Minibinder design review: an Actinomycetes target

The target is a pyridoxamine 5'-phosphate oxidase N-terminal domain-containing protein from Actinomycetes.

Target sequence: MPGPRQRRGPGIVRSAPSIGERRAGTDTETVTIADTPCVWLTTLRSDGSPHTTPVWFLLRQNTFWIPSAEQNRKVRNLLDDPRVSLAVDGSSRDPWVAQGFGTIHHDVGEFGDLLRLFGEKYDGWDAADETREGPRVLVSVPVTRWLLRPD

Starting minibinder sequence: MKYTAEDRAVYRRVRRRLEAMLEALRAMEPEELDDDDRQEIRLLEAALSGPPGDFDGLFAYFRL

Predicted structure:
Amino acid sequence: MPGPRQRRGPGIVRSAPSIGERRAGTDTETVTIADTPCVWLTTLRSDGSPHTTPVWFLLRQNTFWIPSAEQNRKVRNLLDDPRVSLAVDGSSRDPWVAQGFGTIHHDVGEFGDLLRLFGEKYDGWDAADETREGPRVLVSVPVTRWLLRPD
Amino acid sequence: MKYTAEDRAVYRRVRRRLEAMLEALRAMEPEELDDDDRQEIRLLEAALSGPPGDFDGLFAYFRL
């Protein structure tokens, strides 16, 4: 079950305290981008047109990790063009925009630390469970450019 | 599972936006939709099938 250990860093507030209590001691009332439940992911179709959909995610060490069914459109899009844009909803008090390139990781079981963190963030959810949507992948998006940075 | 009032507000906003996306896709002429668009309609219909305060459909959609 546990995959290769990810190098741990301070990039994600893991909310080990749970979804209900994100960060104690921050000087803002806004949820940090690591604590928000959804981000809007844009990938490019083969004809260059964008496809934008909300996704669950983790942010660790300046890298977004996005779980997906292998057959989903976002994965197919990334096979053709790895460019990614990520945005928090513009009605948020603390919006942000990030860009990067998506890499698809097919052996989700190698990412045991990430699977544990997804479970902590999303109420015990197993991002590797193939019984509902078939084969799973993780998409990693190291941020190459923060266009709008949260506080 | 428990989530904050702020999380609920995010999920309500996302639900409203998915409803608008589904409406837009349903309004397109059939020849404008490819197979991926038709699958997206089915996924959105499933995500939105429950009552507005029930996020189970959205969570299933987010798992995709």

Every structure and binding effect described here is a computer prediction, not a measurement.

The first candidate changes Y to D at position 11, in the binder's first helix, for a large predicted loss. Y11 rests against target P37 and C38, whereas D11 only grazes P37, and the binder shifts. A short, charged side chain is probably a poor cover for this nonpolar patch.

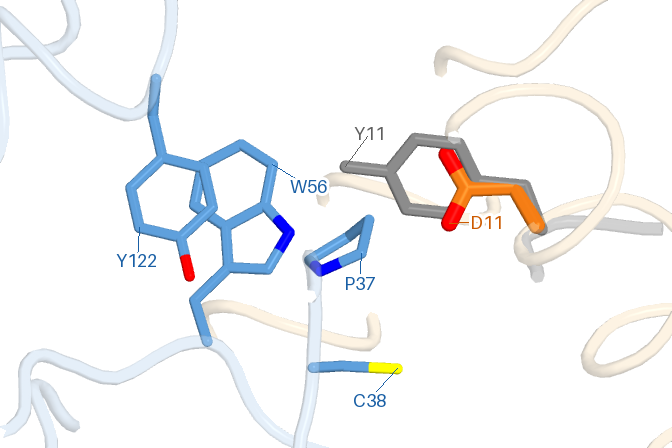
Y to D at position 11, with the old side chain gray, the new one orange, and target P37, C38, W56 and Y122 blue. In every panel, a dashed line is a polar contact in that particular model; the text counts only contacts that most of the models share.

Changing F to W at position 62, in the third helix, is expected to hurt badly. The larger ring keeps target C38, P54 and W56, adds V55 and hydrogen bonds to the P54 backbone, but binder M21 loses its packing against target W40. Fitting in the extra bulk may cost contact elsewhere.

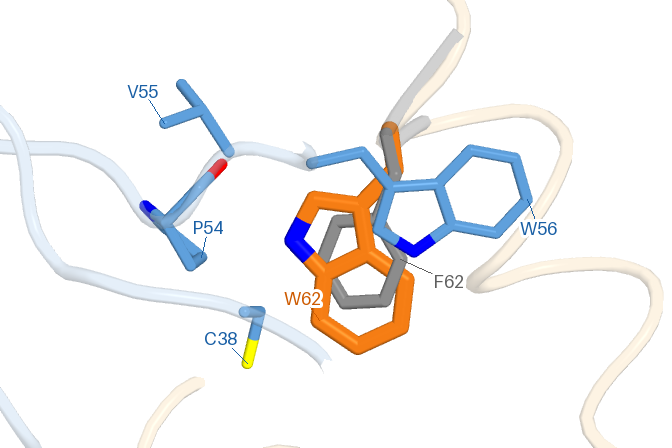
F to W at position 62, beside target C38, P54, V55 and W56.

The next candidate combines K to A at position 2, V to E at position 14 and R to K at position 63, and is expected to be a weaker binder. Position 2 has no stable contact either way. E14 puts a charge where valine lay against target W40 and P54, K63 lacks arginine's salt bridge to target E133, and the binder moves. Either lost interaction could be responsible.

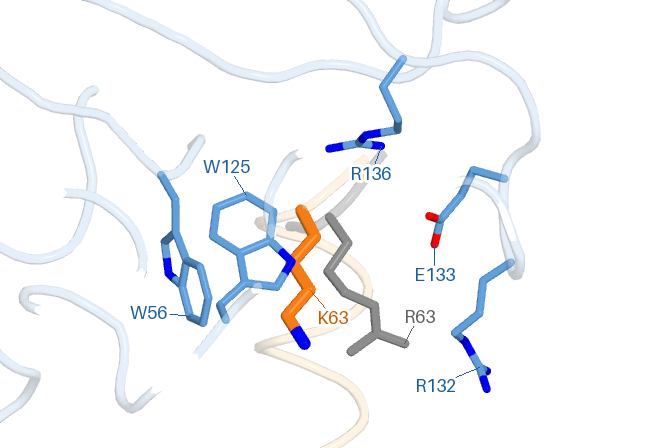
R to K at position 63, with target W56, W125, R132 and E133.

Together, D to E at position 7, F to Y at position 59 and L to V at position 64 give a large predicted loss. E7 loosens the contact with target P37, but Y59 stays on target W56, and the V64 backbone gains hydrogen bonds to target S68, A69 and N72. These contacts do not explain so large a drop.

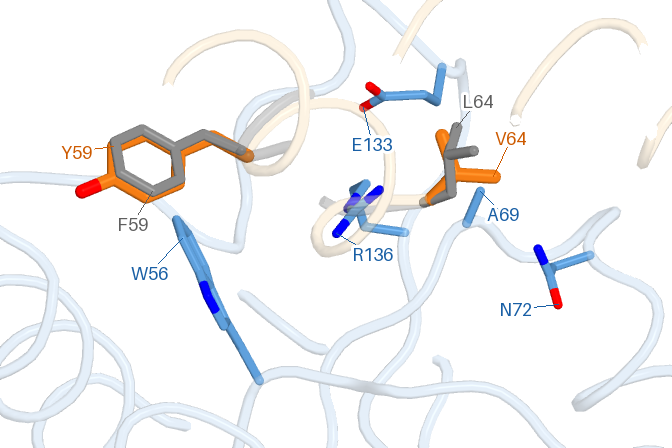
L to V at position 64 and F to Y at position 59, with target W56, A69, N72 and E133.

With F to Y at position 62, the candidate is expected to be a much weaker binder. The ring keeps its partners, yet binder M21 again comes off target W40. As with tryptophan, this suggests little room for anything larger or more polar than phenylalanine.

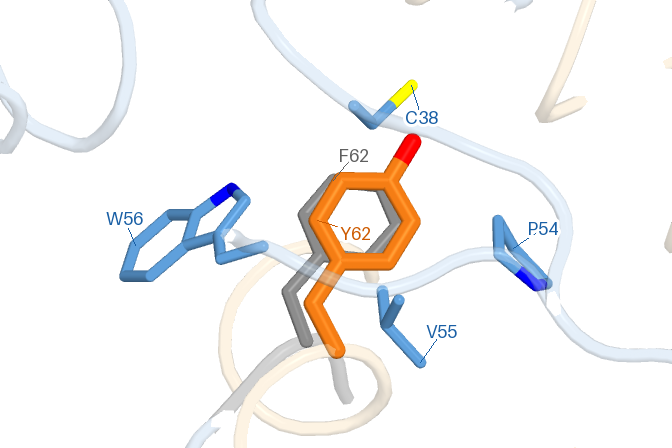
F to Y at position 62, beside target C38, P54, V55 and W56.

Changing T to I at position 4, D to W at position 36 and R to A at position 63 is expected to hurt greatly. I4 merely brushes target K121. The salt bridges from binder D36 to target R76 and from binder R63 to target E133 disappear, and the binder shifts. Lost charge pairing is a plausible cause, though no change is isolated.

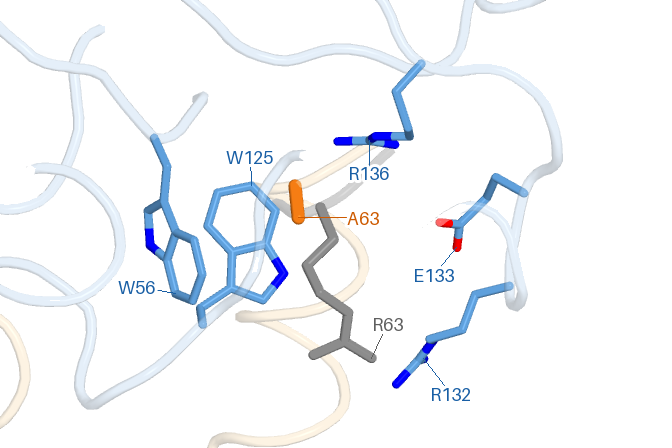
R to A at position 63, with target W56, W125, R132 and E133.

E to L at position 6, Y to M at position 11 and R to H at position 13 bring a large predicted loss. L6 hardly reaches target V31, M11 leaves target P37 and C38, and H13 trades a salt bridge with target D89 for contact with S91. The binder moves, and its first helix appears to lose its footing.

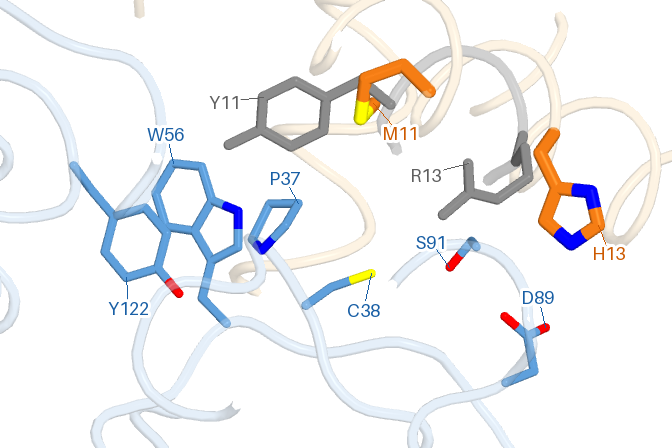
R to H at position 13 and Y to M at position 11, near target P37, C38, D89 and S91.

A candidate with R to Y at position 13, L to K at position 18 and D to L at position 36 is expected to bind far more weakly. It cannot be placed reliably, so its contacts are unknown. The changes remove the charged partners of target D89 and R76 and put lysine where leucine met target P54, any of which may contribute.

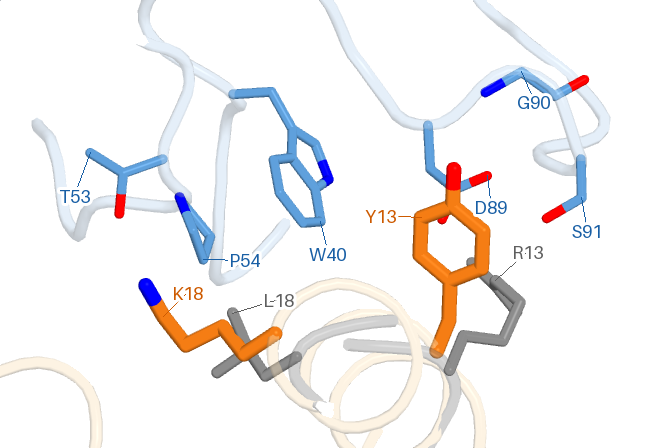
R to Y at position 13 and L to K at position 18, overlaid on the parent's pose near target W40, P54 and D89.

Changing L to Q at position 64, the binder's last residue, yields a predicted gain, and this candidate becomes the parent. The residue gives up packing against target E133, while its backbone keeps a hydrogen bond to target K74 and adds others to S68, A69 and N72. Glutamine may suit these polar surroundings better. V64 makes the same bonds in a losing combination, however, so they do not guarantee a gain.

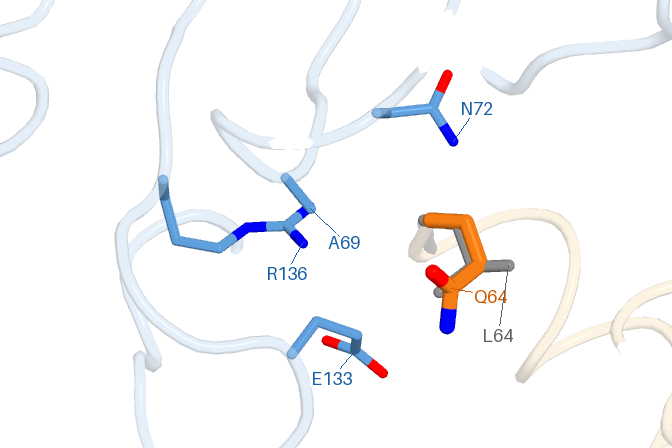
L to Q at position 64, with target A69, N72, E133 and R136.

On this parent, F to A at position 62 leaves predicted binding about unchanged and is not kept. Alanine loses target C38 and P54, retains V55 and W56, and forms a backbone-to-backbone hydrogen bond with W56. Binder Y61 and R63 also gain packing, which perhaps offsets the missing ring.

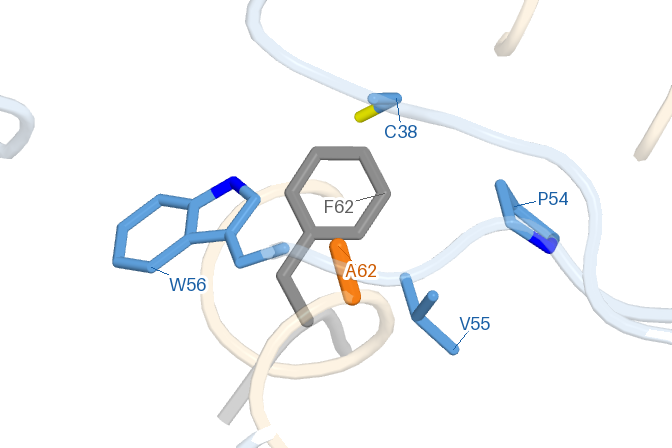
F to A at position 62, beside target C38, P54, V55 and W56.

Combining E to D at position 40, F to A at position 59 and F to A at position 62 is expected to help, and all three carry forward. In the second helix, E40 only skims the target, whereas D40 hydrogen bonds to target H51 and pairs with R73. Both alanines touch target W56, and binder L18 reaches target W40, although binder R63 loses its bridge to target E133. Since A62 alone is neutral, the gain probably depends on D40, A59 or their interplay with it.

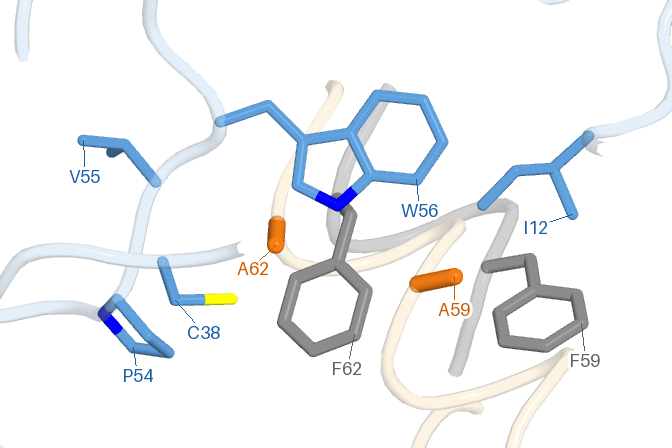
F to A at positions 62 and 59, with target C38, P54, V55 and W56.

K to A at position 2, A to D at position 59 and Y to F at position 61 produce a large predicted loss. Position 2 remains marginal, D59 still meets target W56, and F61 keeps target T53 and P54, so the contacts explain little. A charge against tryptophan or the missing hydroxyl could be costly.

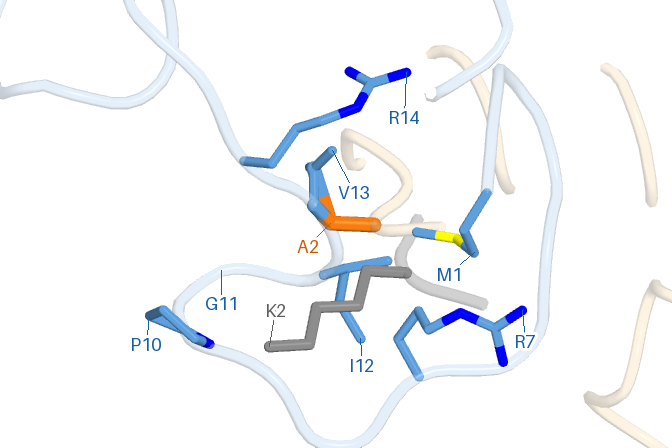
K to A at position 2, near target R7, P10 and I12.

On its own, R to V at position 63 is expected to hurt. Valine keeps the contacts with target W56 and W125 and the backbone bond to R136, but the binder shifts and its Q64 loses the backbone bond to target A69. A short, branched side chain may seat the end of the chain less well.

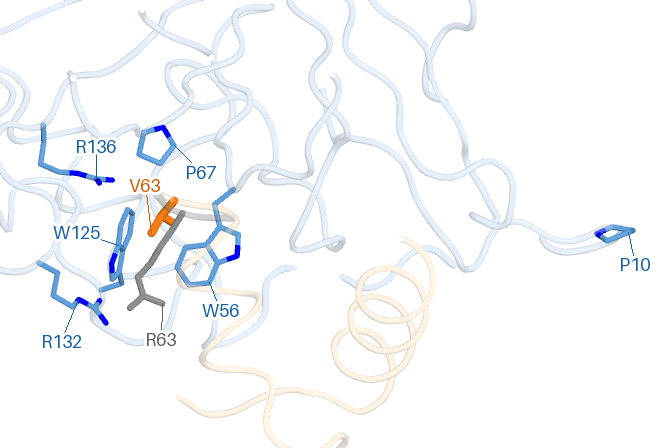
R to V at position 63, with target W56, W125, R132 and R136.

With R to F at position 17, A to D at position 62 and R to S at position 63, the predicted loss is large, and no trustworthy binding arrangement emerges. In the parent, R17 pairs with target D89, A62 sits against target V55 and W56, and R63 lies along target W56 and W125. Breaking that pair, burying a charge or shortening the side chain could each matter.

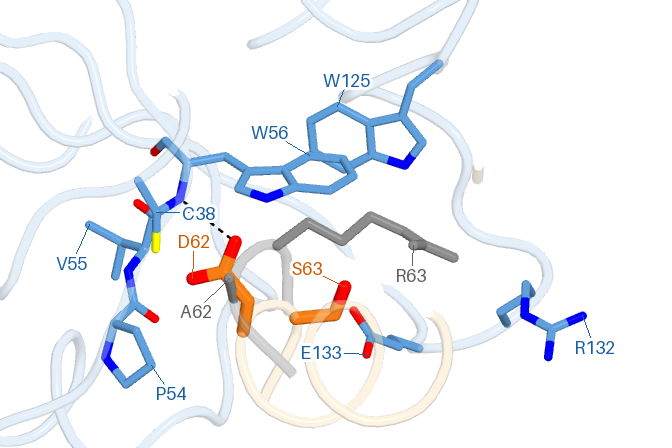
A to D at position 62 and R to S at position 63, with target V55, W56 and W125.

The candidate carrying K to W at position 2, D to Q at position 40 and R to Y at position 63 is expected to be a weaker binder. W2 finds target R5, Q6 and R7, and Y63 keeps both target tryptophans while hydrogen bonding to R132. However, Q40 forfeits the bonds to target H51 and R73, and binder Q64 lets go of target K74. These losses may outweigh the additions.

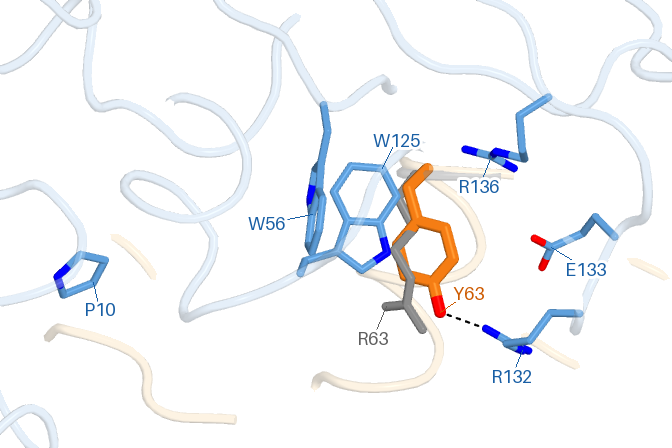
R to Y at position 63, with target W56, W125, R132 and R136.

E to S at position 6, M to Q at position 21 and M to R at position 28 give a predicted gain and are all kept. S6 only brushes target V31, and position 28 has no stable contact before or after. Q21 replaces methionine's glancing contacts with a hydrogen bond to the backbone of target T52. That bond is a likely contributor, though Q21 is not tested alone.

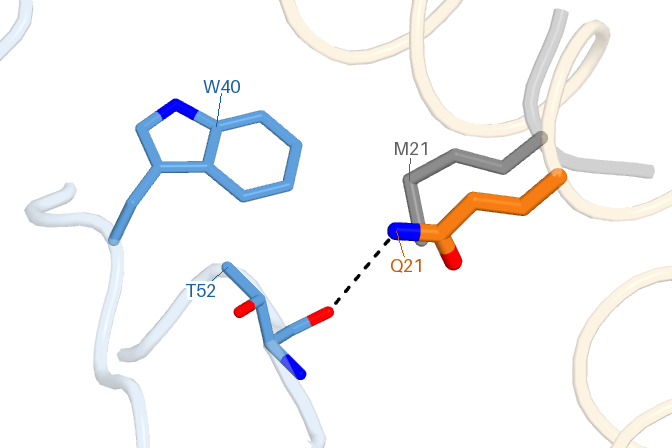
M to Q at position 21, beside target W40 and T52.

This last candidate is the best overall and is expected to be a much stronger binder than the starting design. It carries S6, Q21, R28, D40, A59, A62 and Q64.

Final sequence: MKYTASDRAVYRRVRRRLEAQLEALRAREPEELDDDDRQDIRLLEAALSGPPGDFDGLAAYARQ

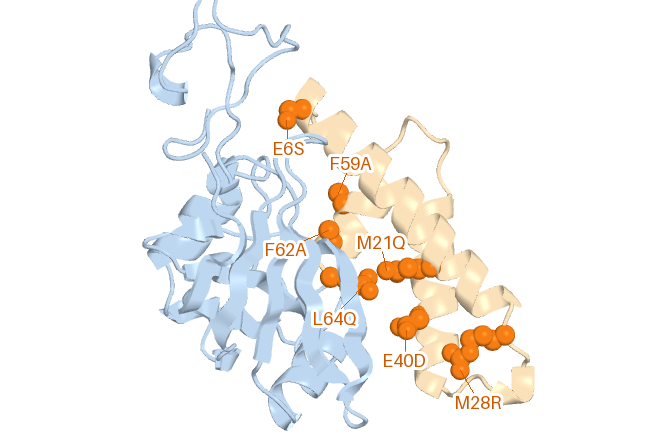
The final complex, with the target pale blue, the binder pale orange and the side chains that differ from the start as orange spheres.

The predictions favor a first helix that lays nonpolar side chains across target P37, C38, W40 and P54, using binder V10, Y11, V14 and L18. The evidence is most direct for Y11. Polar partners border this patch: binder R13 and R17 pair with target D89, and binder Q21 reaches the target T52 backbone. On the second helix, they favor short acidic side chains at positions 36 and 40, facing target R76 and R73.

At the binder's far end, the favored arrangement has Y61 on target T53 and P54, small residues at positions 59 and 62 against target W56, arginine at position 63 along target W56 and W125, and glutamine at position 64 with its backbone bonded to target A69. The predictions disfavor aspartate at position 11, tyrosine or tryptophan at position 62 and valine at position 63. Less directly, since those changes come in groups, they also argue against charges at positions 14, 18, 59 and 62, and against removing the salt bridges to target D89, R73 and R76.